A protein surface that mixes charged and nonpolar side chains poses a chemical problem: a binder must displace water while compensating the polar groups it covers. The target here, a response regulator from Bacteroidota, presented such a surface to an antibody Fv. All structures and binding effects described were computed, and none was measured.

Target sequence: MEKRILIFDDDVTILDIMEYVLEDKGWKVFISNQSNNAIEKVTSIMPCIIIMDYNIPDIGGVNAIKNIKKQKELQHIPIVLFSAHADIKKLATDAQADAYLSKPFDLGNLYKTLEQLSKNN

Starting Fv: VH: QVQLVQSGAEVKKPGASVKVSCKASGYGSSSIEINWMRQAPGQGLEWMGYIEPSEDDTTYADKFQGRVTFTLDTSISTAYMELSRLRSDDTAVYYCARGQVEEGALLLLYWGQGTLVTVSS VL: DVVMTQSPLSLPVTLGQPASISCRSSQSLVHRHGKKFLHWYLQKPGQSPQLLIYLVSNRLSGVPDRFSGSGSGTDFTLKISRVEAEDVGVYYCMQLLINSVTFGQGTKLEIK

A model of the two together, with the target as the first chain:
């Protein structure tokens, strides 16, 4: 069973380390560096989990999450809001994200978050 | 601002055990990854392993396998290192350090103040 | 197992002069997309280690620009363009991979 994760982020340095640590845990990592095609990207991959950067270019992370959640066929996919924003918990709630991950982050917190979201499938 | 405060110095006899605590406080302290290092008098740093809050995810350096145990009490944000069957060459300063992904790398930015453990007959 | 070898182990330097510290890894530290997980730490007398340079050449915020790092493959260098009294201490190169952390032996920098 292939564990697919889709990350929306345009920061190459974050993506490199995220790929490294997630592949070590058996994830197949997919990337998008923009948010304006989020529904097409999610539909083509059908990931198990989405990580959405708050500052992803174009419409932004919050709007991308809301758009994905409006799609009946996609709304079941857990989405993690990813940001350095001090008010990330409130932003995640407003966007209807399923979890959030602060920057900077501990690997333990990343793995725990993904593990908990995987149990809900 | 993140702080790691370690327990005080200890004097032990050969064959005993020692348990060093490392309490994290400040931003993001609830889900921490802690690395343990030691430094014998006049010598360099040696990595002992790490612990993170996800289930059963500890790693021990080969040299310490079977003698060291890491535990984590997340309710008080405190990590513990217990080293058993102490020998005189276990005399060292023991450090904890928090591992975080920042700037696209896994980094050890925050270190405890160190705990001197002296093993003497 | 990655072994990190530093040279020199002792580095007496005249105040205001440059200093150079070498670090060699037993295997390539080049990762996906060309990243090299090689970092430099300074342990000042009586203090815990502190990060100076990450990913070979990036200065941590607050680190003076007289510190620079470079390297490729297995060979890495830390340079101090003009040594100041506050630079005294032991310098460590370190590789940090998932489930593997290795330090060099340390280079003790002293003012002569």

Each variant was built on, and compared with, the best design so far, termed the incumbent. Binder residues are labelled VH or VL, and unlabelled residues belong to the target. Numbering is sequential along each chain.

## Variant 1: VH 52 and 100

VH E52->D + VH Q100->E, when placed in the starting Fv, shifted predicted binding unfavorably. The mutations shortened an acid in CDR-H2 and added one in CDR-H3. Neither design could be placed reliably on the target, so no contacts explained the result, and both mutations were dropped.

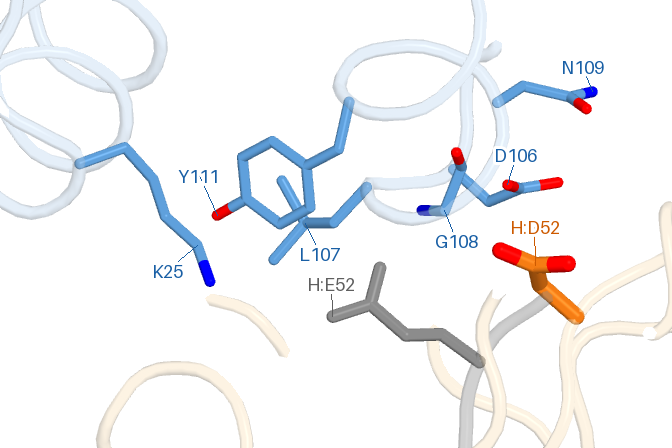
VH E52->D (old side chain gray, new orange) with target K25, L107 and Y111 (blue). Here and below, any dashes link polar atoms that lie close in one sampled model; only those that persist from model to model count as bonds in the text.

## Variant 2: VH 102 and VL 33

With VH E102->S + VL H33->S in place, predicted binding fell. Small hydroxyl-bearing residues replaced an acid in CDR-H3 and an imidazole in CDR-L1. The binding geometry again stayed too uncertain to interpret, and the starting Fv remained the incumbent.

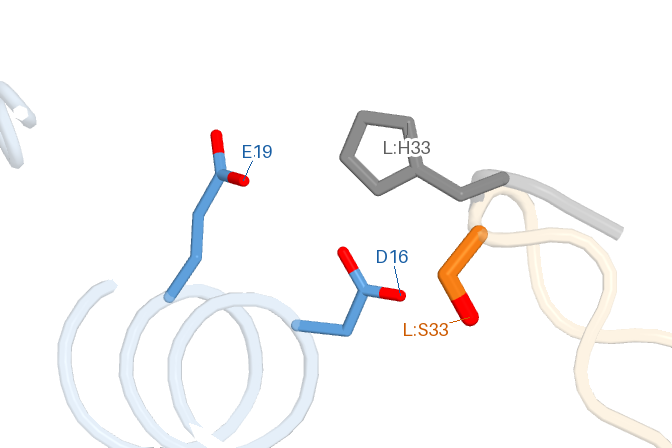
VL H33->S with target D16 and E19.

## Variant 3: VH 31 and 99

VH S31->N + VH G99->L, within CDR-H1 and CDR-H3, strongly favored modelled binding. A well-defined complex now emerged. VH N31 lay against N109 and K112, hydrogen bonding to N109 both through its side chain and between backbones, while VH L99 rested on L107.

An amide plausibly suited the polar N109, and leucine offered L107 a nonpolar partner that glycine could not. Their contributions were not separated, and both were carried forward.

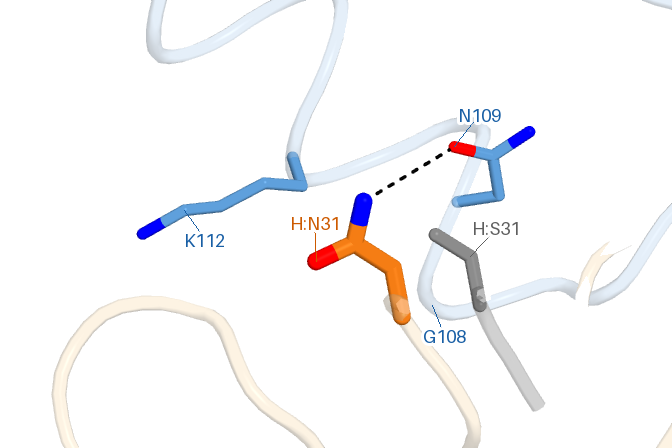
VH S31->N with target G108, N109 and K112.

## Variant 4: VH 27

Introducing VH Y27->T left predicted binding about where it was. The CDR-H1 tyrosine had touched and hydrogen bonded to S102, whereas threonine made no lasting target contact. Either those interactions mattered little or a new contact between VH L106 and I17 offset their loss. Tyrosine was retained.

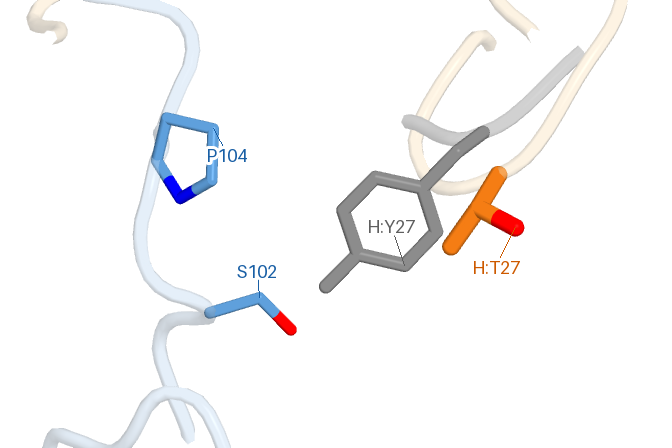
VH Y27->T with target S102 and P104.

## Variant 5: VH 31 and 107

With VH N31->D + VH L107->N, computed binding fell sharply. VH D31 formed a salt bridge with K112 but gave up asparagine's hydrogen bonds to N109, possibly a poor exchange. VH position 107 had no persistent target contact before or after, although a polar residue there might have disturbed CDR-H3. Neither mutation was kept.

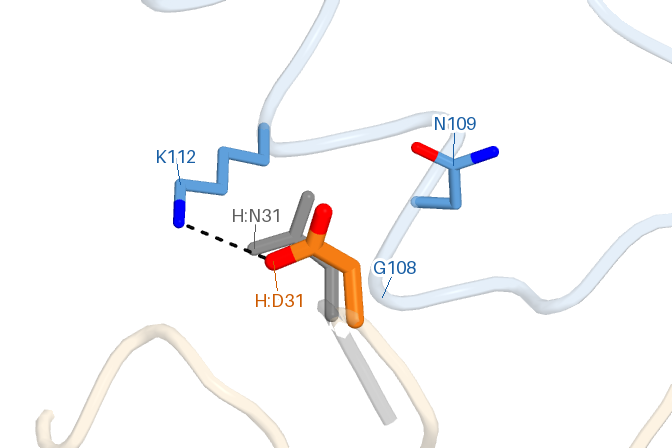
VH N31->D with target G108, N109 and K112.

## Variant 6: VL 32 and 33

VL R32->H + VL H33->K within CDR-L1 favored predicted binding. VL R32 had formed a salt bridge with E23; histidine instead nestled against D16, E19 and Y20 and hydrogen bonded to the D16 backbone. VL K33 lost its predecessor's hydrogen bond to D16 but still touched that residue and paired with E19.

The loop thus kept a positive charge beside this acidic helix while apparently fitting it more closely. Other contacts shifted too, including a new backbone hydrogen bond between VH L99 and L107. The pair entered the incumbent.

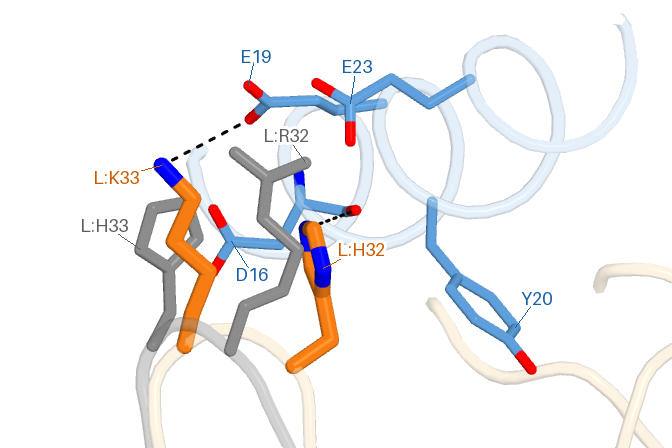
VL R32->H + VL H33->K with target D16, E19, Y20 and E23.

## Variant 7: VH 55 and VL 98

VH E55->R + VL I98->N, when placed in the incumbent, shifted modelled binding very unfavorably. In CDR-H2, a glutamate near E115 became an arginine near K25, exchanging one like-charge pairing for another, and the salt bridge from VH E52 to K25 disappeared.

In CDR-L3, isoleucine had covered Y20, V21, D24 and L107, whereas asparagine offered only a hydrogen bond from its backbone to Y20. Repulsion and lost nonpolar contact could each have contributed. Both mutations were discarded.

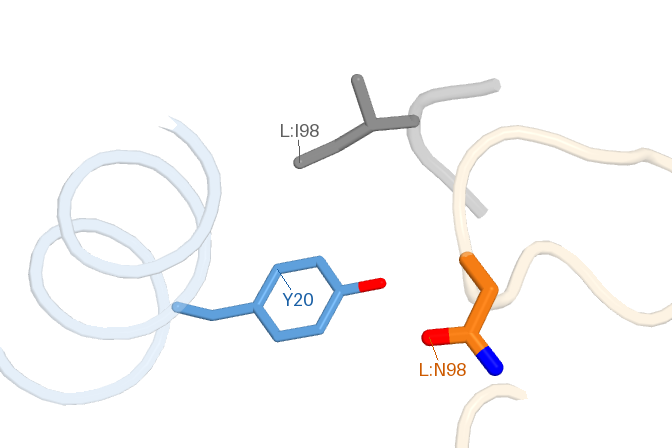
VL I98->N with target Y20, the old binder superposed on the new pose.

## Variant 8: VH 33 and 52

With VH E33->Y + VH E52->W in place, predicted binding stayed roughly level. VH E33 had touched only L107; tyrosine also reached G108 and Y111, and its backbone hydrogen bonded to D106. VH W52 lay against K25 and Y111 but lacked glutamate's salt bridge to K25. Hydrogen bonds from VH N31 to N109 and VH Q100 to D106 also vanished, so added packing may have balanced polar losses. The incumbent stood.

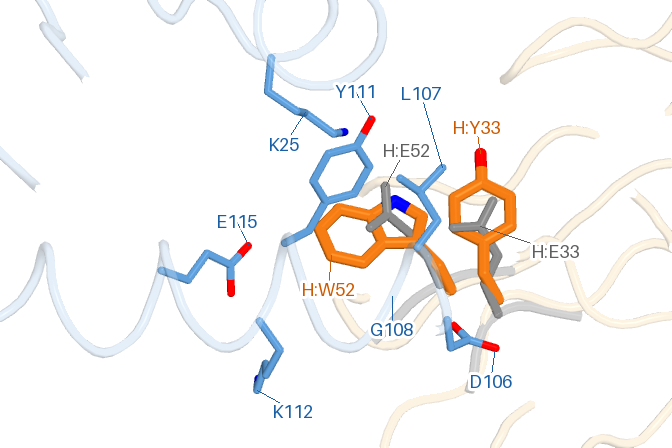
VH E33->Y + VH E52->W with target K25, D106, L107, G108 and Y111.

## Variant 9: VH 99 and VL 32

VH L99->F + VL H32->Y within the binding loops strongly disfavored computed binding. Each larger residue kept its predecessor's neighbors but lost a hydrogen bond to the target backbone, at L107 and D16 respectively. VH N31 also lost its hydrogen bonds to N109. The extra bulk may have prevented close approach, and neither mutation was retained.

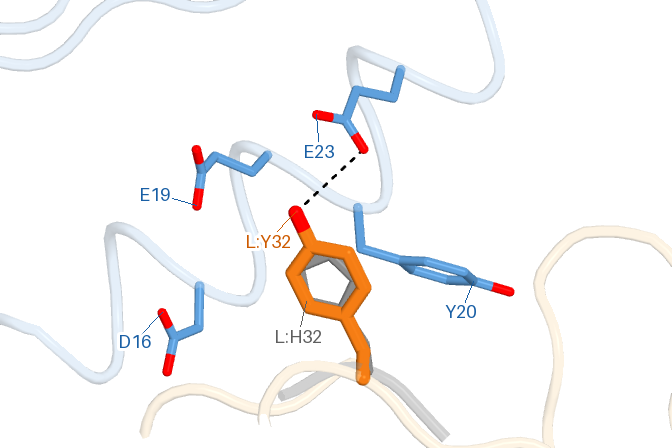
VL H32->Y with target D16, E19, Y20 and E23.

## Variant 10: VL 97

Placing VL L97->F in the incumbent caused a large unfavorable shift in predicted binding. Both side chains merely grazed Y20, so direct contacts did not explain it. VL H32 lost its hydrogen bond to the D16 backbone and VH E33 left L107, suggesting that a ring in this part of CDR-L3 displaced neighboring loops. Leucine stayed.

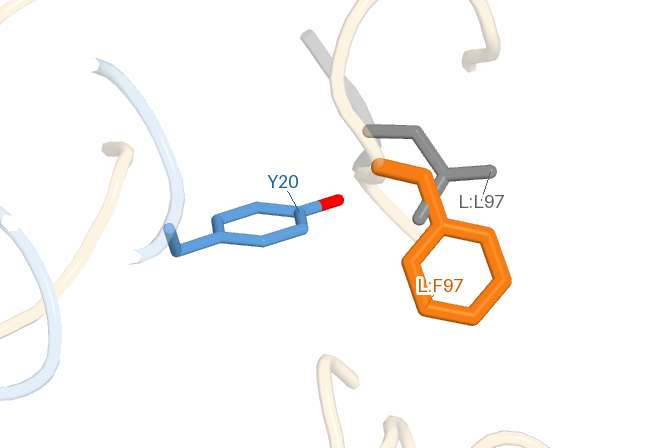
VL L97->F with target Y20.

## Variant 11: VH 101 and VL 32

With VH V101->D + VL H32->K, modelled binding fell steeply. Valine had rested on I17 and F105 with a backbone hydrogen bond to the latter, and histidine had fitted against D16, E19 and Y20. The variant yielded no reliable complex. Burying a carboxylate in a nonpolar patch was a plausible cause, but the lysine could not be excluded. Both were dropped.

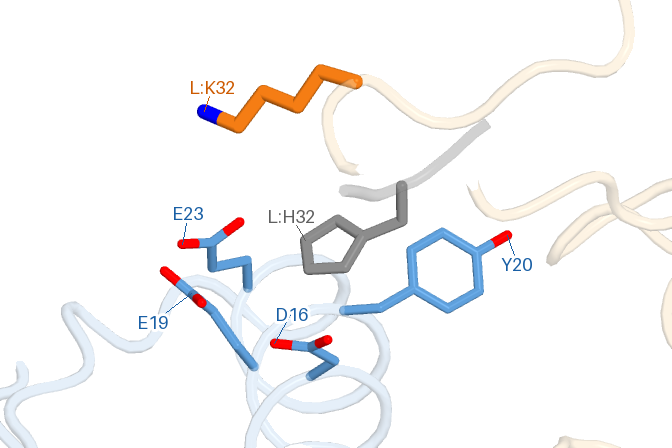
VL H32->K with target D16, E19, Y20 and E23, the variant superposed on the earlier pose.

## Variant 12: VH 54

VH S54->W within CDR-H2 disfavored predicted binding. Serine had touched Y111, and tryptophan additionally reached E115. However, VH N31 lost its backbone hydrogen bond with N109 and its contact with K112, and VH E33 left L107. Accommodating the indole seemed to unsettle CDR-H1, and serine was kept.

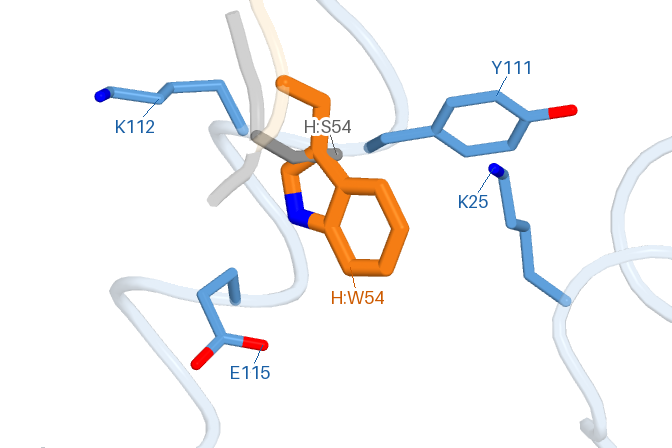
VH S54->W with target K25, Y111, K112 and E115.

## Variant 13: VH 33

VH E33->A, when placed in the incumbent, shifted predicted binding very favorably. Glutamate's contact with L107 gave way to a hydrogen bond from the alanine backbone to D106. VH I32 also reached D106 and the VH G28 backbone bonded to N109, although side-chain hydrogen bonds from VH N31 and VH Q100 were lost.

Removing an acid beside nonpolar L107 and acidic D106 probably helped. Tyrosine had also removed that charge and made the same backbone bond without net gain, so small size may have mattered, though variant 8 carried a second mutation. Alanine was carried forward.

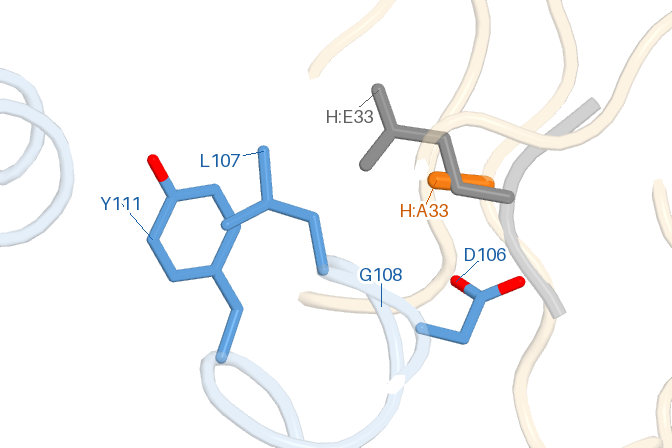
VH E33->A with target D106, L107, G108 and Y111.

## Variant 14: VH 28 and 32

With VH G28->T + VH I32->L in place, computed binding fell. Threonine lost glycine's backbone hydrogen bond to N109, and leucine only brushed D106 and G108, whereas isoleucine had sat against D106. VH N31 regained its side-chain bond to N109, but the fit of CDR-H1 may have depended on glycine's flexibility or isoleucine's shape. The incumbent was unchanged.

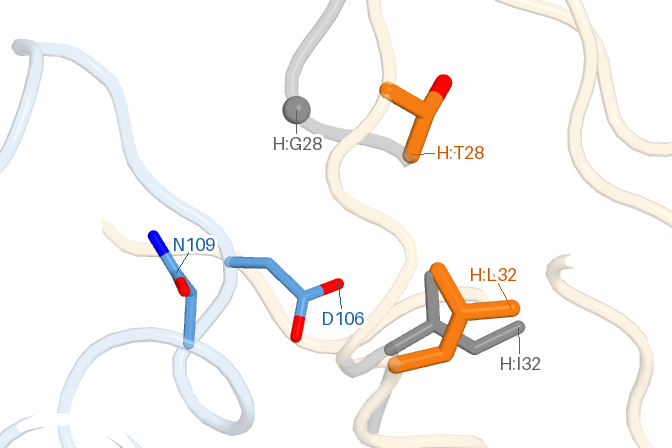
VH G28->T + VH I32->L with target D106 and N109.

## Variant 15: VH 52 and VL 32

VH E52->F + VL H32->N had an essentially neutral influence on predicted binding. Phenylalanine traded the K25 salt bridge for contact with L107 and stayed against Y111. Asparagine packed less extensively than histidine but preserved the Y20 contact and the hydrogen bond to the D16 backbone. New salt bridges, from VH E55 to K119 and VL K33 to D16, may have offset any losses. The pair was not adopted.

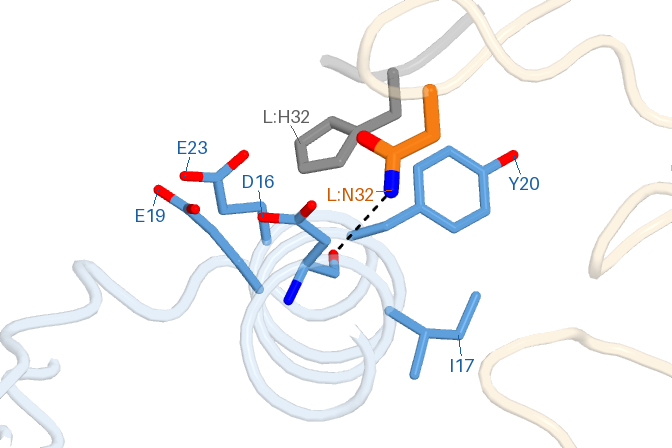
VL H32->N with target D16, E19 and Y20.

## Variant 16: VH 101

Introducing VH V101->T shifted modelled binding very unfavorably. Threonine kept valine's interactions with F105 and added a hydrogen bond to its backbone, but lost contact with I17. VH G28 also disengaged from N109, as did VH I32 and VH A33 from D106. Because valine and threonine are similar in shape, the result suggested that this patch required a fully nonpolar side chain, consistent with variant 11. Valine was retained.

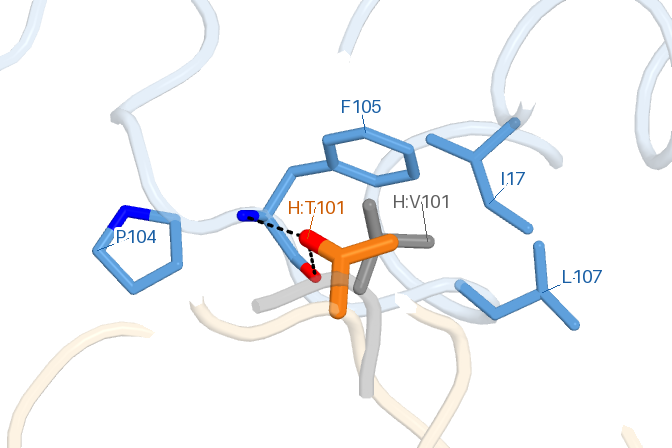
VH V101->T with target I17, P104, F105 and L107.

## Final design and site preferences

Variant 13 was the best overall and was predicted to bind far better than the starting Fv, with a confidently modelled interface. It carried VH S31->N + VH E33->A + VH G99->L + VL R32->H + VL H33->K.

Final Fv: VH: QVQLVQSGAEVKKPGASVKVSCKASGYGSSNIAINWMRQAPGQGLEWMGYIEPSEDDTTYADKFQGRVTFTLDTSISTAYMELSRLRSDDTAVYYCARLQVEEGALLLLYWGQGTLVTVSS VL: DVVMTQSPLSLPVTLGQPASISCRSSQSLVHHKGKKFLHWYLQKPGQSPQLLIYLVSNRLSGVPDRFSGSGSGTDFTLKISRVEAEDVGVYYCMQLLINSVTFGQGTKLEIK

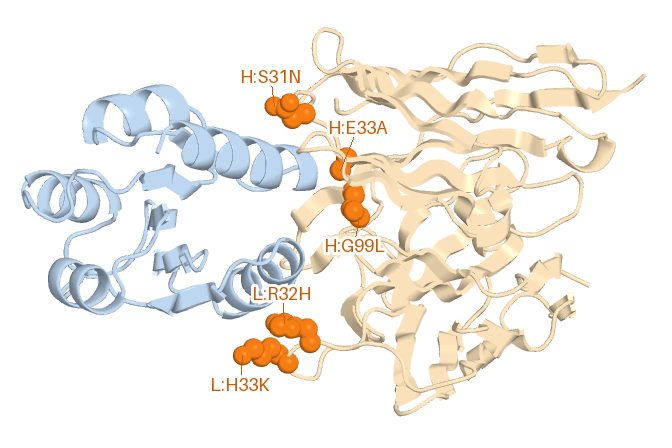
The final complex, with the target pale blue, the binder pale orange and side chains differing from the start as orange spheres.

The predictions favored aliphatic residues against the target's nonpolar surface: VH V101 on I17 and F105, VH L99 on L107, and VL I98 on Y20, V21 and L107. Backbone hydrogen bonds along F105 to N109 accompanied this packing, with a small, uncharged residue preferred at VH 33 and an amide at VH 31. Against the acidic helix, the models favored a compact hydrogen-bonding residue at VL 32 beside lysine at VL 33. Of these positions, only VH 33 and VH 101 were tested alone.

VH 27 tolerated threonine, and VH 52 accepted aromatics in paired variants. The predictions argued against polarity at VH 101 and bulky rings at VH 54 or VL 97. Less certainly, they disfavored larger rings at VH 99 or VL 32, a polar residue at VL 98, and positive charge beside K25.